The target is a DUF493 family protein from a Bdellovibrionales bacterium.

Target sequence: MTKSRYTGDHSKFKSVLEAEYTWPADYMFKFIVPKDSVPKVEAMFPHHPISFRNSRNGNYISATITIRADSADLIIAIYEKASHIKGLIAL

Starting binder: GAELFLEQLESFLDNFKNEEIKQDFKRFVSAFKAGDLESLITYYNDFYSALEDEKKKLKESGEDEELIEEVELYIEALEIFMEEYLEKVKAKQ

In silico complex, binder last:
């Protein structure tokens, strides 16, 4: 029962990033997480401001982070790290 | 981005024994990739309604609280995804 959403072959996603961006570039991450996972998201971005917004139902938190990325590989590594956060959805 | 979200959502739909919701999703994705805004809105509404129906079925069965919570999370994420996409489309017009 292995899920491979953020692990394994990222080559298609990398191709999309290379088509959309010229590095270095500002890249915006938006994650939807359970409230209990906020500290884990904060730990991923210790040197960047994080914009948090409550959901309409109050059951989750939307986190928006913009970073200056030097490569698609950095973006992919961040998504890989985020994939270990239970209940996280990447937009 | 969009591709990651749609892949996550596609994988999530495997939790349902409902081939119709997967077909609704595929129509939604196809309209999104084609840039066909009229079809996209129609298929978004169809898919959104299918997710709400699955949530209702789960609540009525009284089982699987974690799955109910996850469906609610994906419905909220889908709303945000569509709002941001439509804003981008308006900005280009």
């Amino acid at each position: 029962m292995t899920k491979s959403r953020y692990t394994g072959d990222h080559s298609k996603f990398k191709s999309v990033l290379e088509a959309e961006y010229t590095w270095p570039a500002d890249y915006m991450f938006k994650f939807i997480v359970p409230k209990d996972s906020v500290p884990k998201v904060e730990a991923m971005f210790p040197h960047h401001p994080i914009s948090f917004r409550n959901s309409r139902n109050g059951n989750y938190i939307s986190a928006t982070i913009t970073i200056r990325a030097d490569s698609a590989d950095l973006i992919i590594a961040i998504y890989e790290k985020a994939s270990h956060i239970k209940g996280l959805i990447a937009l | 981005g969009a591709e990651l979200f749609l892949e996550q959502l596609e994988s999530f739909l495997d939790n349902f024994k409902n081939e119709e919701i997967k077909q609704d999703f595929k129509r939604f994705v196809s309209a999104f990739k084609a840039g066909d805004l009229e079809s996209l809105i129609t298929y978004y509404n169809d898919f959104y309604s299918a997710l709400e129906d699955e949530k209702k079925k789960l609540k009525e069965s009284g089982e699987d609280e974690e799955l109910i919570e996850e469906v609610e999370l994906y419905i909220e994420a889908l709303e945000i995804f569509m709002e941001e996409y439509l804003e981008k489309v308006k900005a280009k017009q």

All structures and binding effects described here are computed predictions, and none has been measured.

The first variant, G1D+Q8M, is expected to reduce affinity. In the starting binder, the backbone of Gly1 hydrogen-bonds to target Tyr79, while Gln8 lies against target Ile89 and Ala90 and hydrogen-bonds to the latter's backbone. Methionine lacks the amide for that bond, but the variant cannot be placed reliably on the target, so neither edit can be singled out.

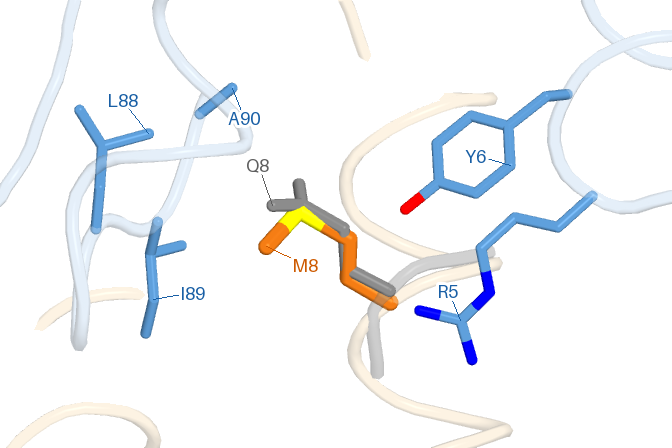
Q8M near target Ile89 and Ala90, with the old side chain gray, the new one orange and target residues blue. These views use one predicted model apiece and draw its polar contacts as dashes; the text counts only contacts that most of the models share.

With E3W+E72D, predicted affinity is higher. In the binder's first helix, Glu3 gives up a salt bridge to target Lys12 for a tryptophan resting against Lys12 and Phe13. An aromatic ring can cover both lysine's hydrocarbon stem and a neighboring ring, which plausibly explains the gain. However, Asp72 also begins to graze target Tyr60, and binder Glu76 gains a hydrogen bond to the target's Arg56 backbone. This variant becomes the running best.

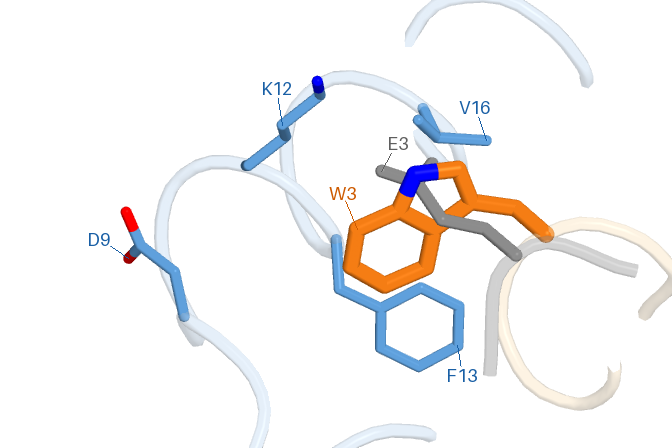
E3W beside target Lys12, Phe13 and Val16.

N15D+E70Y leaves predicted affinity about the same. Binder position 15 goes from no steady contact to brushing target Lys3. Position 70, in the fourth helix, trades a salt bridge with target Arg5 for packing against Gly87. The changes may offset one another or simply matter little, and neither is kept.

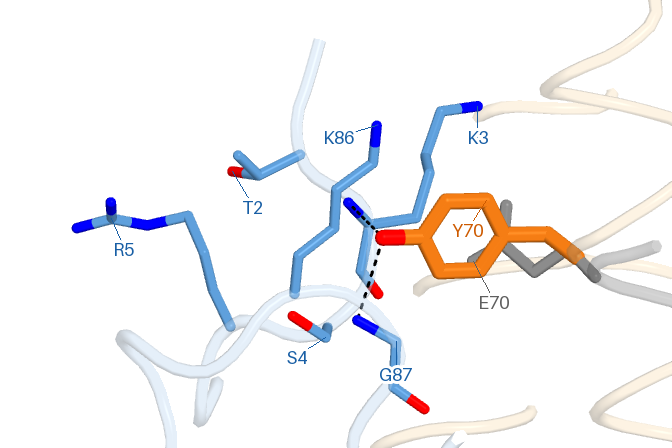
E70Y near target Arg5 and Gly87.

Predicted affinity also holds steady with D72E+E79Q, which is set aside. Either acid at binder position 72 only skims target Tyr60. Neutral Gln79 loses the salt bridge to target Arg56 and lightly touches Arg56 and Asn57, suggesting that this charge pair is dispensable.

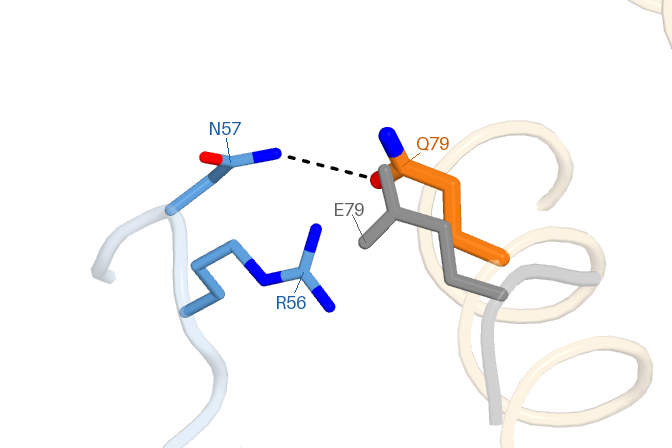
E79Q beside target Arg56 and Asn57.

E70L alone is expected to enhance affinity, and it joins the running best. The contacts do not explain why: the salt bridge to target Arg5 disappears, leucine finds no steady partner, and binder Leu4 stops packing on target Ala90. Leucine's strong preference for helices may help, though that is conjecture.

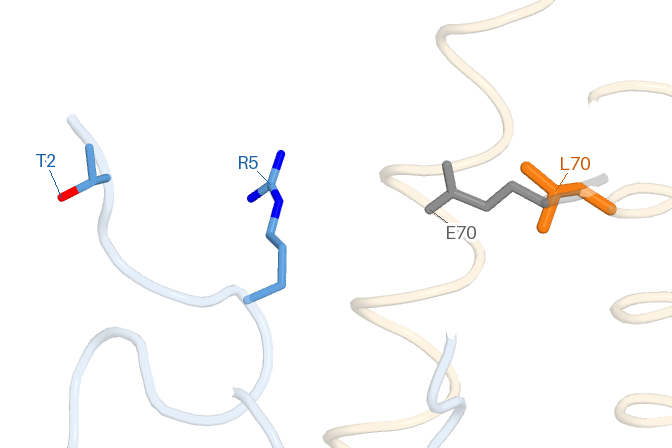
E70L near target Thr2 and Arg5.

Predicted affinity is lower with Q8I. Binder Gln8 both packs against target Ala90 and hydrogen-bonds to its backbone, whereas isoleucine merely grazes Tyr6 and Ala90. This single edit suggests that the site needs a polar tip able to reach the target's main chain. Gln8 stays.

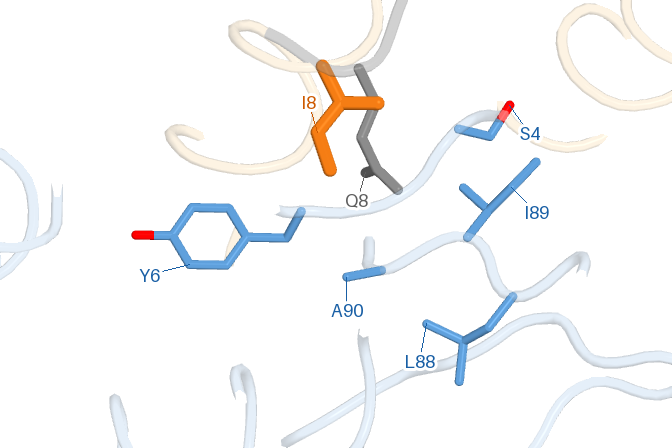
Q8I near target Tyr6 and Ala90.

E76Y+F81Y is expected to reduce affinity and is dropped. Binder Glu76 hydrogen-bonds to target Ser55 and the Arg56 backbone; tyrosine replaces those bonds with packing against Ile32, Ser55 and Tyr60. Position 81 stays in faint contact with target Leu91, and binder Gln8 loses its packing on Ala90. The lost bonds to this polar target loop are a likely cost.

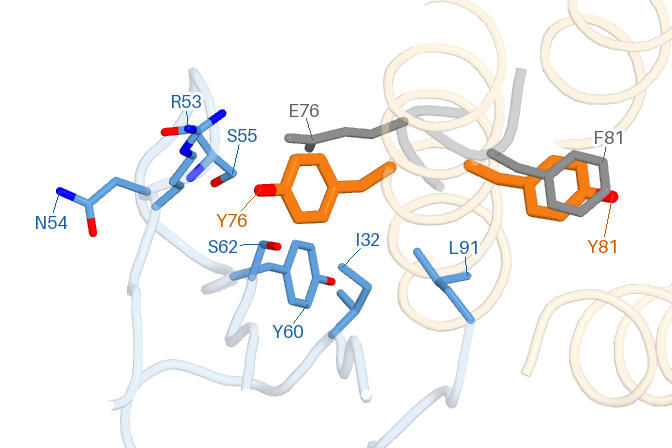
E76Y+F81Y with target Ile32, Ser55, Tyr60 and Leu91.

For L4F+A77V, predicted affinity is lower. Binder Leu4 nestles against target Tyr6, Phe13 and Tyr79, while phenylalanine keeps the latter two and swaps Tyr6 for Ala90. Val77 presses on target Ile32, Ile89 and Leu91, which alanine only brushed. Binder Phe81 now packs on Leu91, but Leu73 loses its hold on Ile32. The added bulk may crowd the interface, and neither edit is kept.

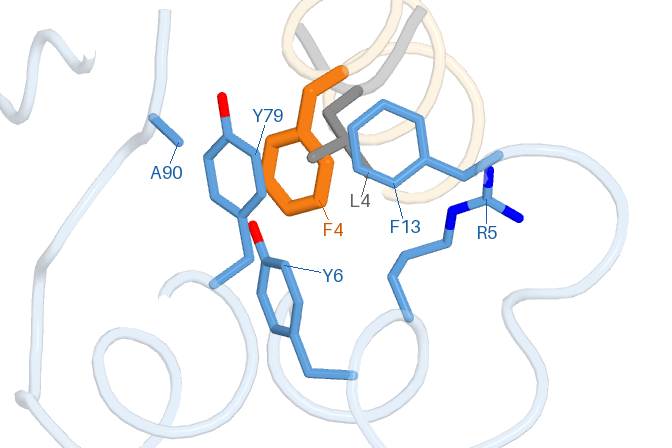
L4F among target Tyr6, Phe13, Tyr79 and Ala90.

A77Q+I80D also gives lower predicted affinity and is discarded. Gln77 hydrogen-bonds to target Lys30 and packs on Leu91, while Asp80 forms a salt bridge with Lys30 in place of isoleucine's packing on Lys30 and Leu91. The binder shifts, with its Phe5 and Leu73 losing their packing on target Ile89, and Gln8 its packing on Ala90. New polar bonds apparently cannot repay the disruption of this hydrophobic patch.

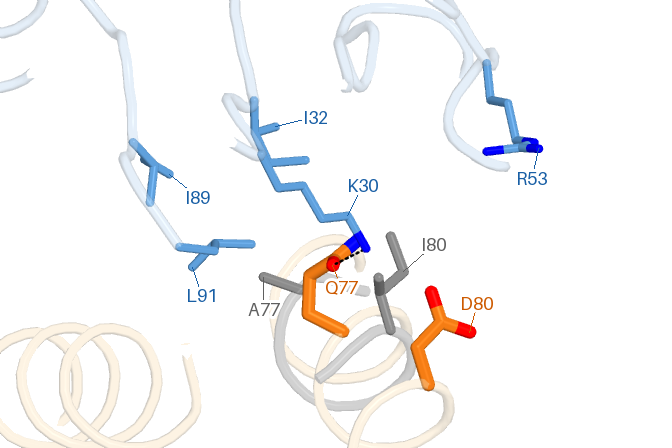
A77Q+I80D near target Lys30, Ile89 and Leu91.

Predicted affinity is much lower with F5P+E79M, so the running best stands. Binder Phe5 covers target Ile89 and Leu91, which proline hardly reaches, and Met79 lies against target Arg56 without a salt bridge. The binder moves, losing Gly1's backbone bond to target Leu91 and Leu4's packing on Tyr6 and Tyr79. Since the variant with Gln79 tolerated losing that bridge, suspicion falls on proline, which removes a ring and can distort a helix.

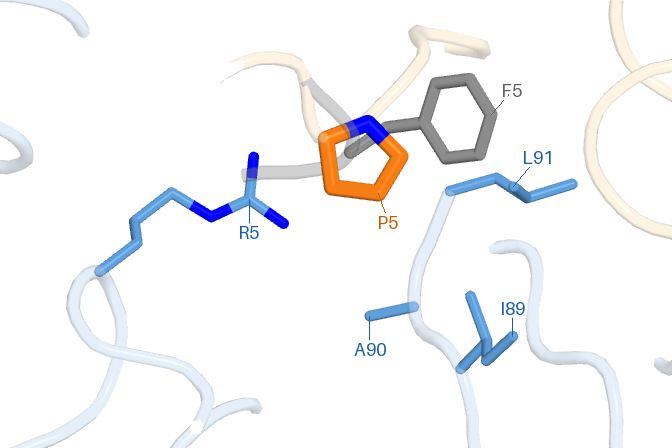
F5P beside target Ile89, Ala90 and Leu91.

W3F+L73G is expected to enhance affinity and becomes the running best. Binder Phe3 retains tryptophan's contacts with target Lys12 and Phe13 and adds Val16. Gly73 only skims target Ile32, Tyr60 and Ile89, where leucine packed. The smaller ring may fit better, or removing leucine may let the helix settle closer; the pair does not separate these possibilities.

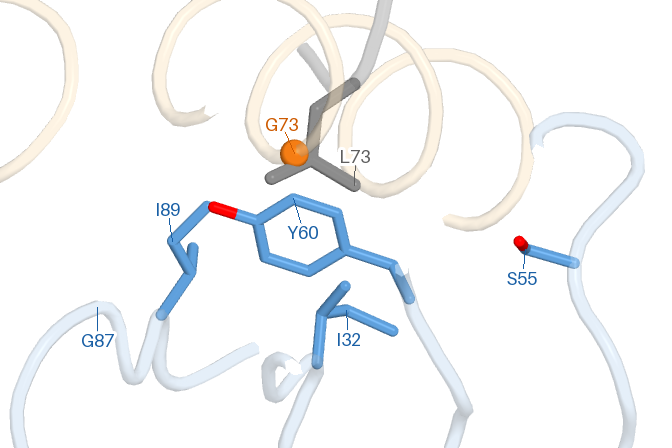
L73G facing target Ile32, Tyr60 and Ile89.

With Q8Y+D72I, predicted affinity is lower. Tyr8 leaves target Ala90 to pack on Tyr6 and hydrogen-bond to its backbone. Ile72 cannot make the hydrogen bond that Asp72 now forms with target Asn57. Binder Gly1 gains a backbone bond to target Tyr79, but Glu79 loses its bridge to Arg56. The result again fits a preference for Gln8, though either edit could be responsible, and both are dropped.

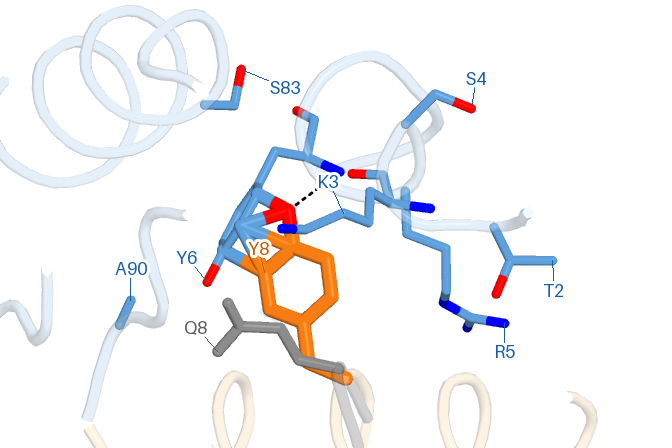
Q8Y near target Tyr6 and Ala90.

E84A is expected to reduce affinity. Binder Glu84 lies along target Lys30 and pairs with its charge, while alanine is too short to keep contact. New packing between binder Ile80 and target Ile32 does not compensate. This charge pair appears valuable, so Glu84 remains.

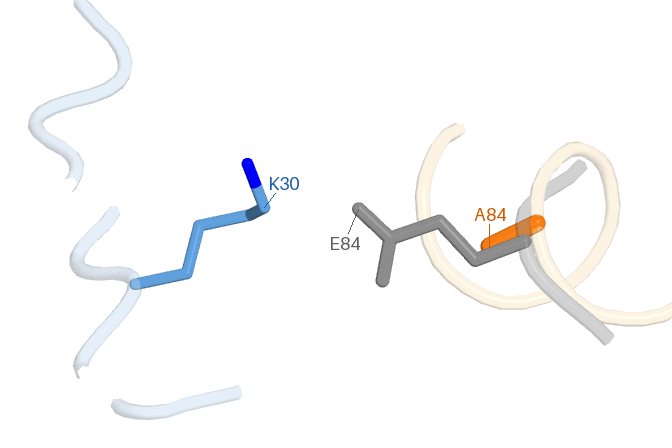
E84A beside target Lys30.

Predicted affinity is higher with G1S+L4V, and both edits are carried forward. At the binder's N-terminus, Ser1 preserves the backbone hydrogen bond to target Leu91 and adds packing on Phe13. Val4 keeps target Phe13 and Tyr79 but releases Tyr6. Together with the Phe4 variant, this hints that a compact side chain suits this aromatic cluster, although serine may supply the gain.

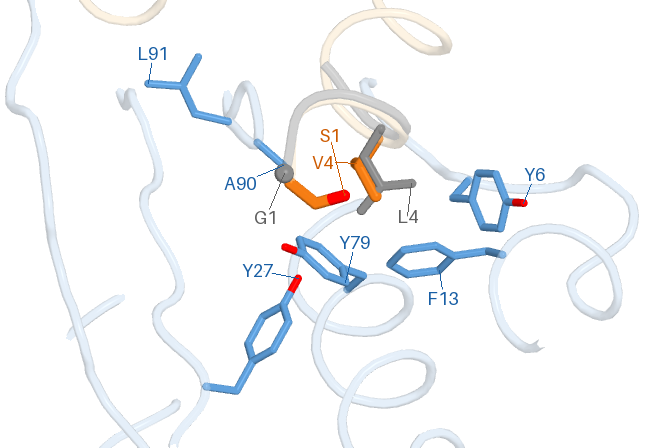
G1S+L4V with target Tyr6, Phe13, Tyr79 and Leu91.

D14K+E69D makes no clear difference to predicted affinity and is not adopted. Binder position 14 has no steady target contact with either charge. Position 69 hydrogen-bonds to target Tyr60 through its own backbone, so shortening the side chain leaves that bond intact.

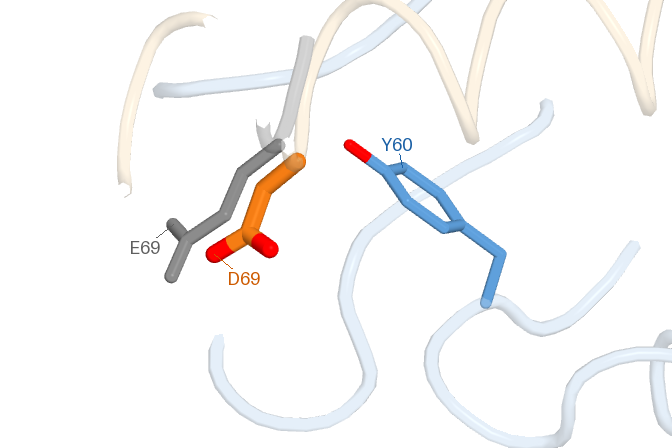
E69D beside target Tyr60.

S1H+F5R is expected to reduce affinity sharply and is rejected. Binder Ser1 fits against target Phe13 and bonds to Leu91, while Phe5 covers Ile89 and Leu91. The variant has no dependable bound position, so its contacts are unknown. A charge on that hydrophobic surface and extra bulk at the terminus are both plausible liabilities.

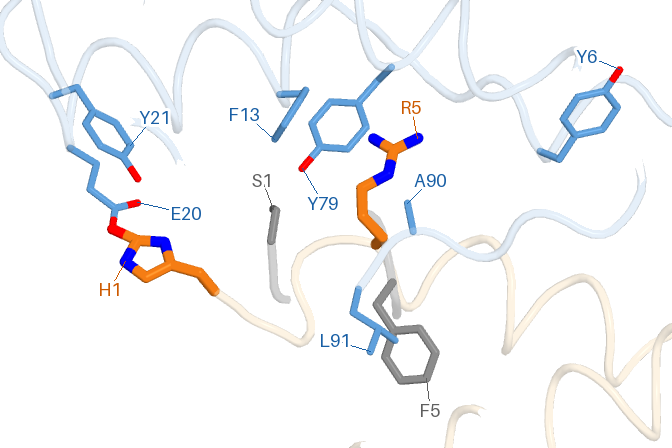
S1H+F5R near target Phe13, Tyr79 and Leu91.

For N15T+Y74P, predicted affinity is lower, and the running best is unchanged. Binder position 15 loses a glancing contact with target Thr2, while Pro74 still packs on target Ile89, as tyrosine did. The contacts explain little, but proline lacks a backbone hydrogen-bond donor and may destabilize the fourth helix.

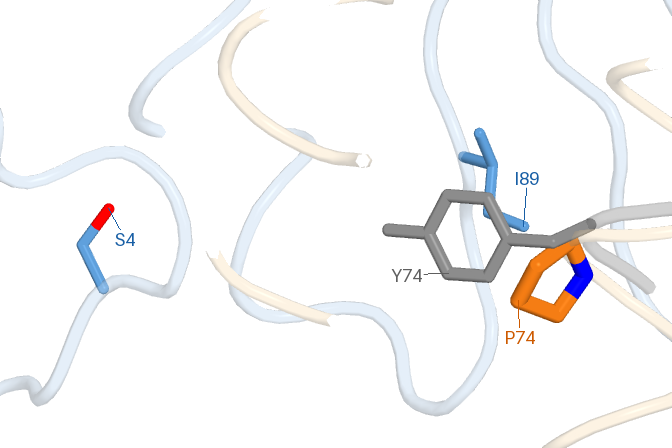
Y74P near target Ser4 and Ile89.

The best design overall carries G1S+E3F+L4V+E70L+E72D+L73G. Its interface is confidently modelled, and its predicted affinity is much higher than the starting binder's.

Final binder: SAFVFLEQLESFLDNFKNEEIKQDFKRFVSAFKAGDLESLITYYNDFYSALEDEKKKLKESGEDEELIELVDGYIEALEIFMEEYLEKVKAKQ

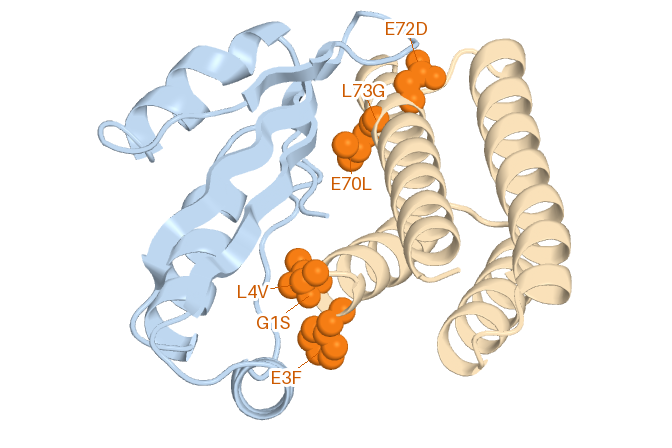
The final complex, with the target pale blue, the binder pale orange and side chains that differ from the start as orange spheres.

The predictions favor a binder that covers two hydrophobic regions of this target. Around target Phe13, they favor an aromatic ring at binder position 3, also reaching Lys12 and Val16, with a small Ser1 and a compact Val4, which also meets Tyr79. Target Ile89 and Leu91 are covered by binder Phe5, Tyr74, Ala77 and Ile80, with Gly73 tolerated nearby. Binder Leu70 also packs on target Thr2 and Ile89 in the final model.

Among polar contacts, single edits best support binder Gln8 bonding to the target's Ala90 backbone and binder Glu84 pairing with target Lys30. Binder Glu76, which hydrogen-bonds to the target's Arg56 and Asn57 backbone, also looks worth keeping, as does Ser1's backbone bond to target Leu91. The salt bridges from binder positions 3, 70 and 79 appear replaceable. With the caution that most evidence comes from paired edits, the predictions favor avoiding proline in the contacting helices, charge at binder positions 5 and 80, and extra bulk at positions 4 and 77.